Mutations in a minibinder modeled against a YCII-related domain-containing protein

The target was a YCII-related domain-containing protein from the CUG-Ser1 clade, possibly one domain of it. The site comprised helical, strand and loop residues.

Target sequence: MSTEYNVVVFDKPNVDRLKVRSQHLAGIVSAVNSGVLTLGGAIYHDEAKTKFAGSTLQVAANSKQEVIDFLKTDVYYKEGIWDLDNAIIHPVGLAVRLPKKLDGVPDSFYNV

Starting 86-residue minibinder: SRLARMLERLRREMKEAGLSPEQARTLMRVIRQAASEELRMFRASGATSEEARREFYEALYRDNAKVVELYAADVRARNGSSRRSQ

Predicted complex (target, then binder):
């Protein structure tokens, strides 16, 4: 049985993820639909959330190595954005998981 | 709002590209987050002119329409592979 792993991976210094972000976003949709990627989002340097610092993810896998292998398929790894060598990866047991609406997105885009 | 109109346009483009309802819902979740992040960064930049706002929303649409295009191409390639013996 797979387990959810929590991932924190920071971007390397002096990189610009925006150059390949469209490729990254398109590439993760299949992982979301298959249940492999169960949470994903950006980490920021600042409270106002204006300066990208990295990514946070939860990945369903059978081992830490499978999580690493999945992350290595991402364009952010392939193009040298993610500092994967220093990623924090641990299995987690979640007791609470609640949806939260995104700022500036109309309610009509939240289909269940 | 201009963001809402952009998202509705992209939703129609997902349907026109042949994405299933589930594929479109997942892609919309990804795009909503990306668009929200970009808008927040634009507002923090301090740019206030109508030209800067127009250019921002044009780029926002273009960037996210590219996401739709890339994902739809991936879906078509996988469907073509499934149907045809390679």
């Amino acid at each position: 049985m797979s387990t959810e792993y929590n991932v924190v991976v920071f971007d390397k210094p002096n990189v610009d993820r925006l150059k390949v972000r469209s490729q990254h976003l398109a590439g993760i949709v299949s992982a979301v639909n298959s249940g492999v990627l169960t949470l994903g989002g950006a980490i920021y340097h600042d409270e106002a959330k204006t300066k990208f610092a990295g990514s946070t993810l939860q990945v369903a896998a059978n081992s830490k190595q499978e999580v690493i292998d999945f992350l290595k398929t991402d364009v952010y790894y392939k193009e040298g954005i993610w500092d994967l060598d220093n990623a924090i990866i641990h299995p987690v047991g979640l007791a609470v998981r609640l949806p939260k609406k995104l700022d500036g997105v109309p309610d009509s885009f939240y289909n269940v | 709002s201009r963001l809402a109109r952009m998202l509705e346009r992209l939703r129609r483009e997902m349907k026109e590209a042949g994405l299933s309802p589930e594929q479109a819902r997942t892609l919309m979740r990804v795009i909503r987050q990306a668009a929200s992040e970009e808008l927040r960064m634009f507002r923090a930049s301090g740019a206030t002119s109508e030209e800067a706002r127009r250019e921002f929303y044009e780029a926002l649409y273009r960037d996210n329409a590219k996401v739709v295009e890339l994902y739809a191409a991936d879906v078509r390639a996988r469907n073509g592979s499934s149907r045809r013996s390679q």

All structures and binding outcomes were predictions from modeled interfaces, not measurements. Each design was made from and compared with the reference, the best binder up to that point.

Design 1 carried p.Pro21Arg in binder helix 2, where proline had no stable target contact. The calculation was indifferent to the mutation. Arginine made no lasting contact either, probably explaining this, and was not kept.

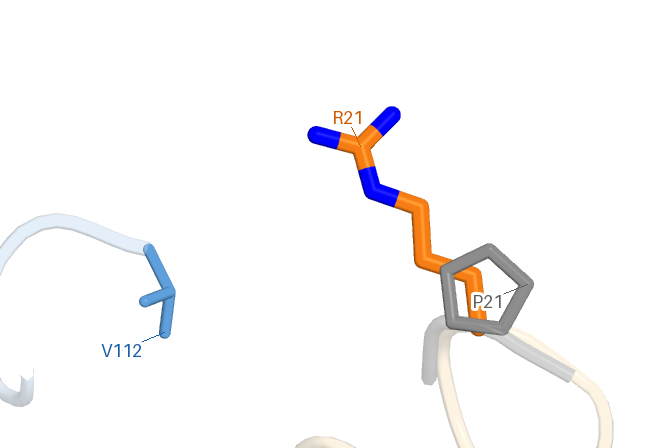
Binder p.Pro21Arg with target Val112, showing the old side chain in gray, the new in orange and the target in blue. Dashes in these pictures mark polar contacts in a single prediction; the discussion ignores those that don't recur across predictions.

Design 2 combined p.Thr26Val + p.Met41Tyr in helix 2. Threonine had touched target Val29 and Val32 and hydrogen-bonded to Asn33, while methionine lay against target Tyr44, Thr50 and Phe52. The pair was strongly disfavored by the calculation. Valine lost the hydrogen bond and target Val29, and tyrosine lost target Tyr44; either mutation could have been responsible.

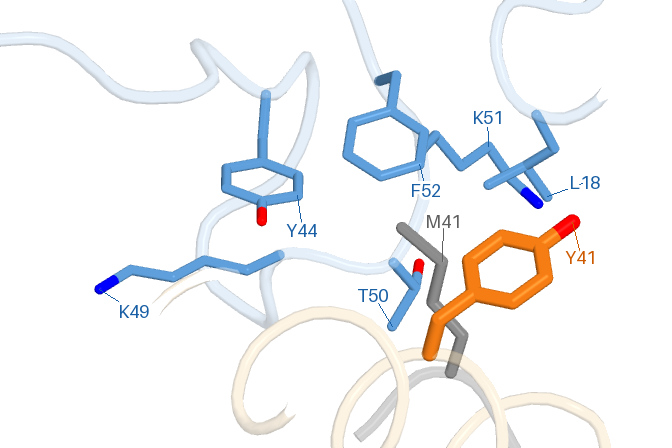
Binder p.Met41Tyr with target Tyr44, Thr50 and Phe52.

In design 3, p.Ser36Leu replaced a helix 2 serine that grazed target Asp103. It was computed to be about neutral and was not retained. Leucine also only skimmed the aspartate, apparently finding no hydrophobic partner.

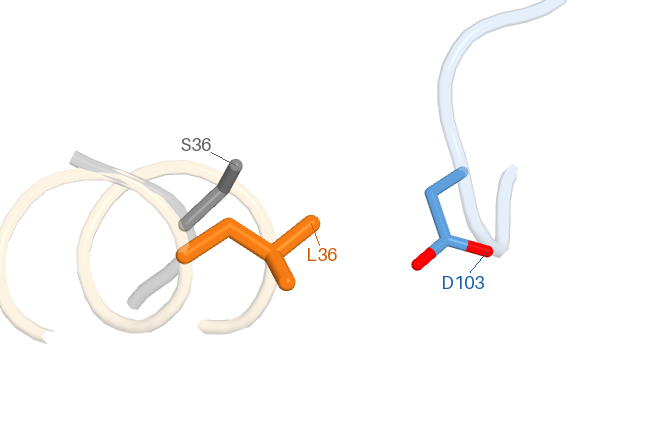
Binder p.Ser36Leu with target Asp103.

Design 4 introduced p.Glu22Arg + p.Arg32Ile in helix 2. Glutamate had scarcely reached target Asn33; arginine had contacted target Phe109 and Tyr110, hydrogen-bonding to the former's backbone. Favored by the calculation, this design became the reference. Binder Arg22 rested against target Asn33 and hydrogen-bonded to its backbone, while binder Ile32 met target Val105 and Phe109. Longer polar reach, a better hydrophobic match or both may have helped.

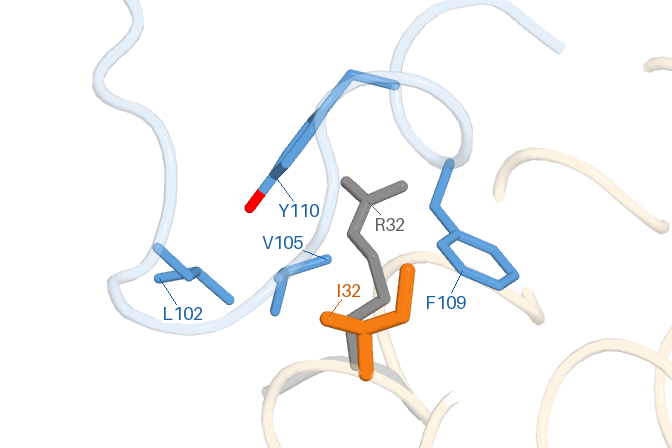
Binder p.Arg32Ile with target Leu102, Val105, Phe109 and Tyr110.

Design 5 carried p.Met41Tyr alone, replacing a methionine that now touched target Thr50 and Phe52. It was computed to be highly unfavorable. Tyrosine kept only the threonine contact, suggesting that its rigid ring could not follow a surface that accommodated flexible methionine.

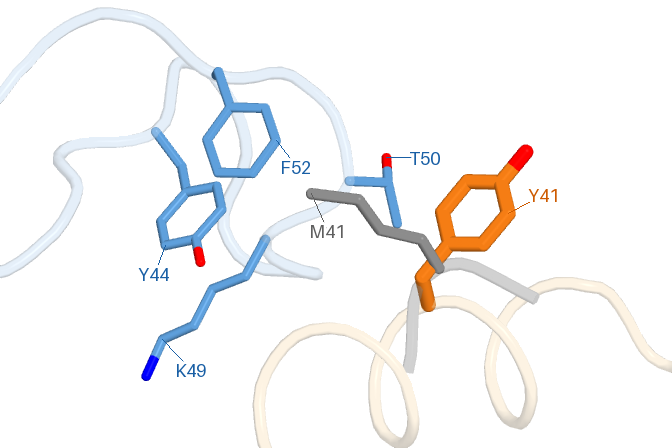
Binder p.Met41Tyr with target Tyr44, Lys49, Thr50 and Phe52.

Design 6 comprised p.Arg22Leu + p.Glu37Ile + p.Asp63Gln. Arginine had hydrogen-bonded to target Asn33, and the helix 2 glutamate had formed a salt bridge with target Arg21 and a hydrogen bond to Tyr44. The helix 3 aspartate had bonded through its backbone to target Ser22. The calculation strongly disfavored the combination. All these polar links disappeared, and isoleucine's packing against target Tyr44 and Phe52 apparently failed to compensate.

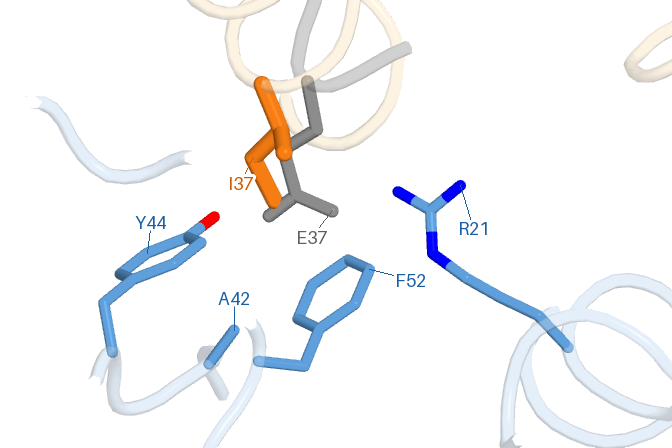
Binder p.Glu37Ile with target Arg21, Tyr44 and Phe52.

Design 7 paired p.Val30Lys + p.Ser36Met in helix 2. Valine had nestled against target Leu25, Ile28 and Val29, whereas serine brushed target Asp103 and Val105. The result was computed to be very unfavorable. The binder could not be placed reliably, leaving its contacts unknown. Charged lysine on a hydrophobic patch was a plausible cause, though it was not tested alone.

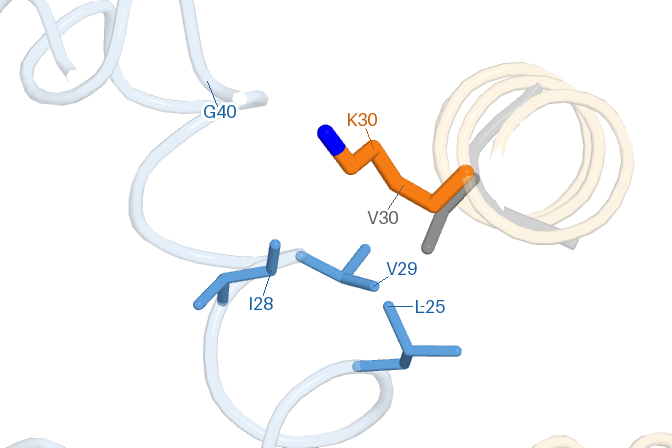
Binder p.Val30Lys with target Leu25, Ile28 and Val29.

In design 8, p.Leu27Ala shortened a helix 2 side chain resting on target Val29. The calculation showed no clear preference, and the reference stood. Alanine preserved that contact, so leucine's extra bulk seemed dispensable.

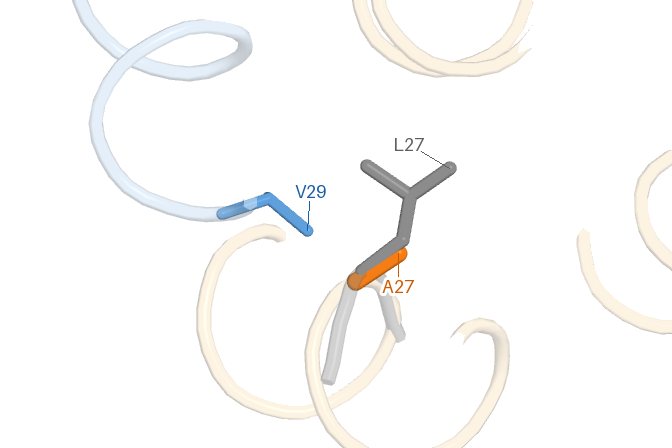
Binder p.Leu27Ala with target Val29.

Design 9 placed p.Ala24Arg at a helix 2 position without a consistent target partner. The mutation was computed to be favorable and entered the reference. Arginine only grazed target Val112, but binder Arg11, Met28 and Arg29 gained contacts with target Ser108, Phe109 and Tyr110, respectively. The benefit may therefore have come indirectly, from better seating of the target's C-terminal segment.

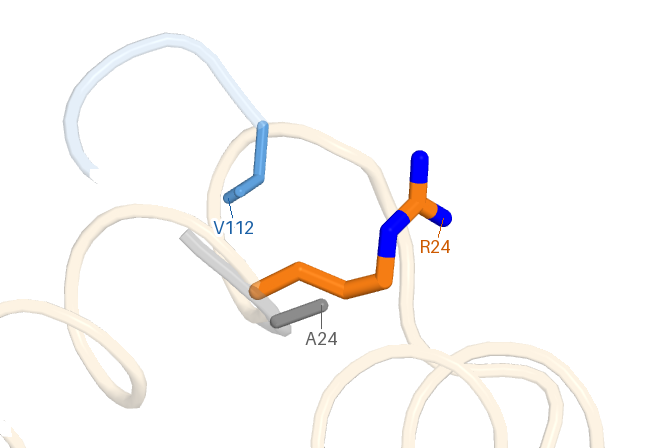
Binder p.Ala24Arg with target Val112.

Design 10 combined p.Arg25Gln + p.Asp74Glu. The helix 2 arginine had touched target Val112, and the helix 3 aspartate had hydrogen-bonded to target Ser30. Little change was computed, and neither mutation was adopted. Both replacements kept those interactions, which probably made them equivalent.

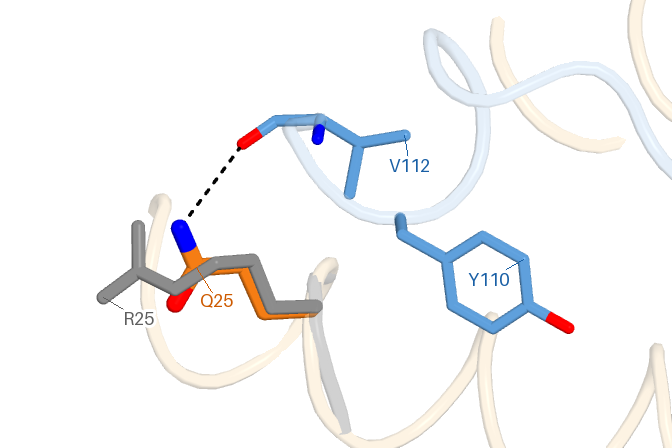
Binder p.Arg25Gln with target Tyr110 and Val112.

In design 11, p.Glu37Met replaced the partner of target Arg21 and Tyr44. It was disfavored by the calculation. Methionine lay against target Tyr44 and Phe52 but lacked the salt bridge and hydrogen bond. As with isoleucine earlier, nonpolar packing seemed a poor substitute for the carboxylate.

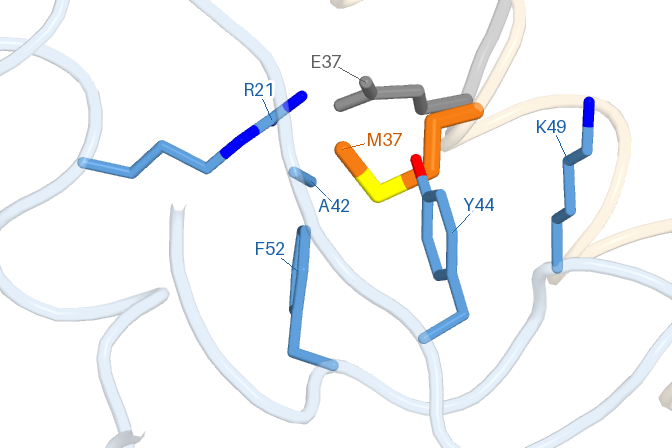
Binder p.Glu37Met with target Arg21, Tyr44 and Phe52.

Design 12 carried p.Met28Leu + p.Met41Arg in helix 2. The first methionine had contacted target Phe109 and Val112, the second target Thr50 and Phe52. Together the mutations were computed to be unfavorable. Leucine merely brushed target Phe109, whereas arginine kept both partners and hydrogen-bonded to the target Thr50 backbone. Lost packing at binder position 28 was one possible cause, but arginine could also have contributed.

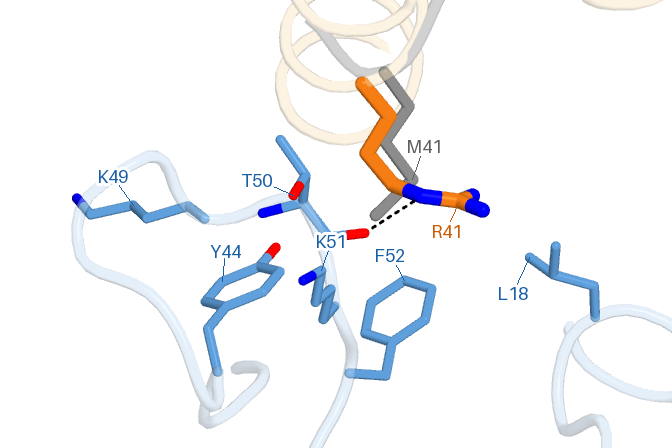
Binder p.Met41Arg with target Tyr44, Thr50 and Phe52.

Design 13 introduced p.Glu8Trp + p.Thr26Phe. The helix 1 glutamate had rested on target Phe109, and threonine on target Val29, Val32 and Asn33. The calculation disfavored this pair by a wide margin. Tryptophan found no stable partner, phenylalanine lost target Asn33, and binder Arg11 and Arg22 lost hydrogen bonds. One or both rings may have been too bulky.

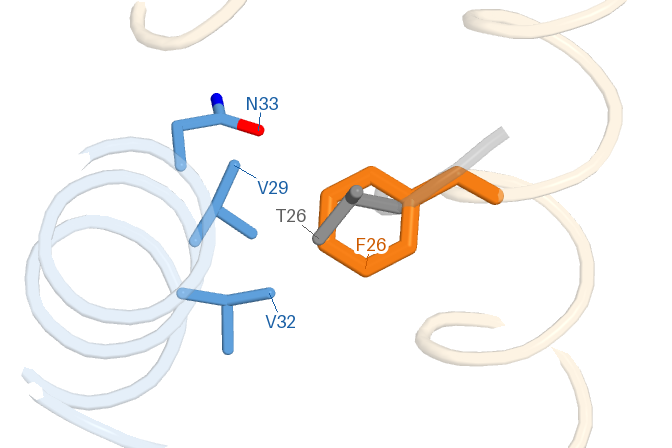
Binder p.Thr26Phe with target Val29, Val32 and Asn33.

In design 14, p.Glu8Lys + p.Arg24Ile replaced the glutamate against target Phe109 and the arginine skimming target Val112. The outcome was computed to be unfavorable. Neither new residue held a target contact, and binder Arg11 and Met28 lost interactions, suggesting poorer seating of the target's C-terminal segment.

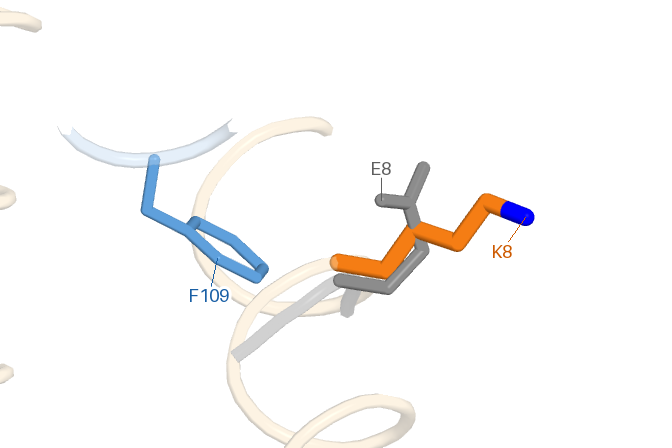
Binder p.Glu8Lys with target Phe109.

Design 15 comprised p.Arg11Ala + p.Arg25Gln + p.Glu38Leu. Binder Arg11, in helix 1, had hydrogen-bonded to the target Ser108 backbone and touched target Phe109 and Val112. In helix 2, binder Arg25 had contacted target Val112, and binder Glu38 had formed a salt bridge with target Arg21. The set was favored by the calculation and became the reference. Alanine, glutamine and leucine lay against target Val112, Asn111 and Arg21, respectively. Leucine may have suited the aliphatic stem of an arginine already paired with binder Glu37, but no mutation was isolated, and the contacts did not clearly explain the gain.

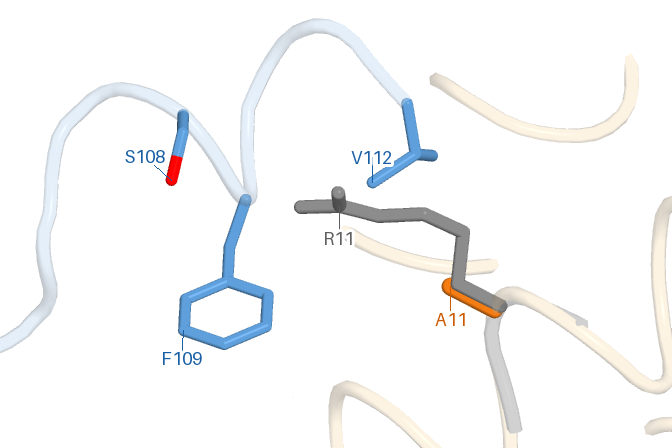
Binder p.Arg11Ala with target Ser108, Phe109 and Val112.

Design 16 combined p.Leu27Phe + p.Leu38Arg + p.Ala44Ile in helix 2. The leucines had contacted target Val29 and Arg21, respectively, and alanine had grazed target Thr50. This design was computed to be markedly unfavorable. Phenylalanine and isoleucine packed against their predecessors' partners, while the new arginine sat close to target Arg21. Charge repulsion probably contributed, although added bulk elsewhere could not be excluded.

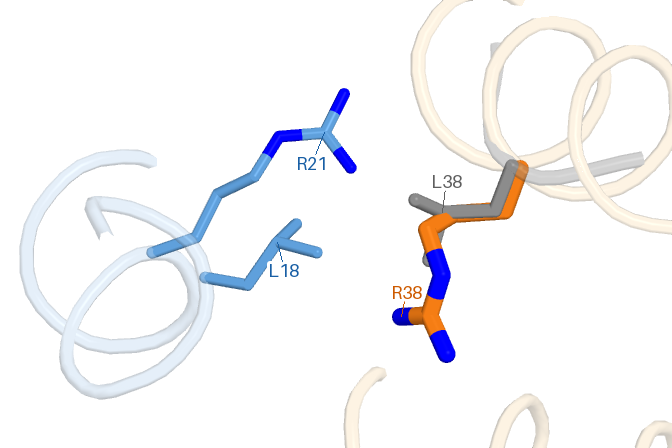
Binder p.Leu38Arg with target Leu18 and Arg21.

Design 15 was the best overall, strongly favored by the calculation over the start and with a confidently predicted interface. It had accumulated p.Arg11Ala + p.Glu22Arg + p.Ala24Arg + p.Arg25Gln + p.Arg32Ile + p.Glu38Leu.

Final sequence: SRLARMLERLAREMKEAGLSPRQRQTLMRVIIQAASELLRMFRASGATSEEARREFYEALYRDNAKVVELYAADVRARNGSSRRSQ

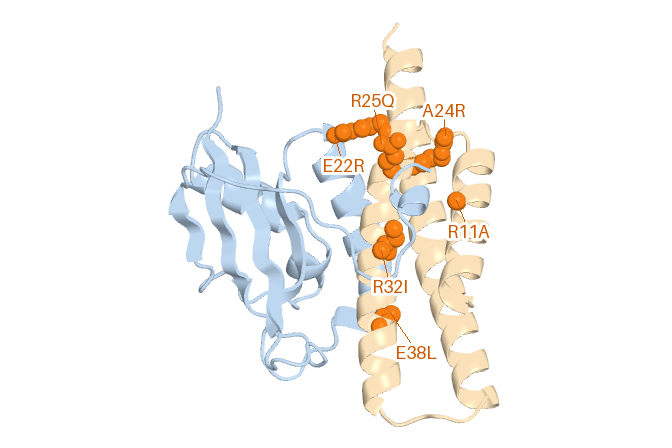
The final complex, with the target pale blue, the binder pale orange and side chains differing from the start as orange spheres.

Overall, the predictions favored an interface centered on binder helix 2. Single mutations supported a carboxylate at position 37 for target Arg21 and Tyr44, flexible methionine at 41 against target Thr50 and Phe52, and arginine at 24 near target Val112. Combined mutations suggested nonpolar side chains at binder position 30 for target Leu25 and Val29, at 28 and 32 around target Phe109, and at 38 beside target Arg21. They also pointed to hydrogen bonds from binder Arg22 and Thr26 to target Asn33, and to keeping binder Glu8 against target Phe109. Helix 3 added largely untested contacts from target Ser22 to Asn33. The predictions argued against tyrosine at binder position 41 and nonpolar replacements at 37 and, less certainly, against positive charge at 30 or 38 and large rings at 8 or 26.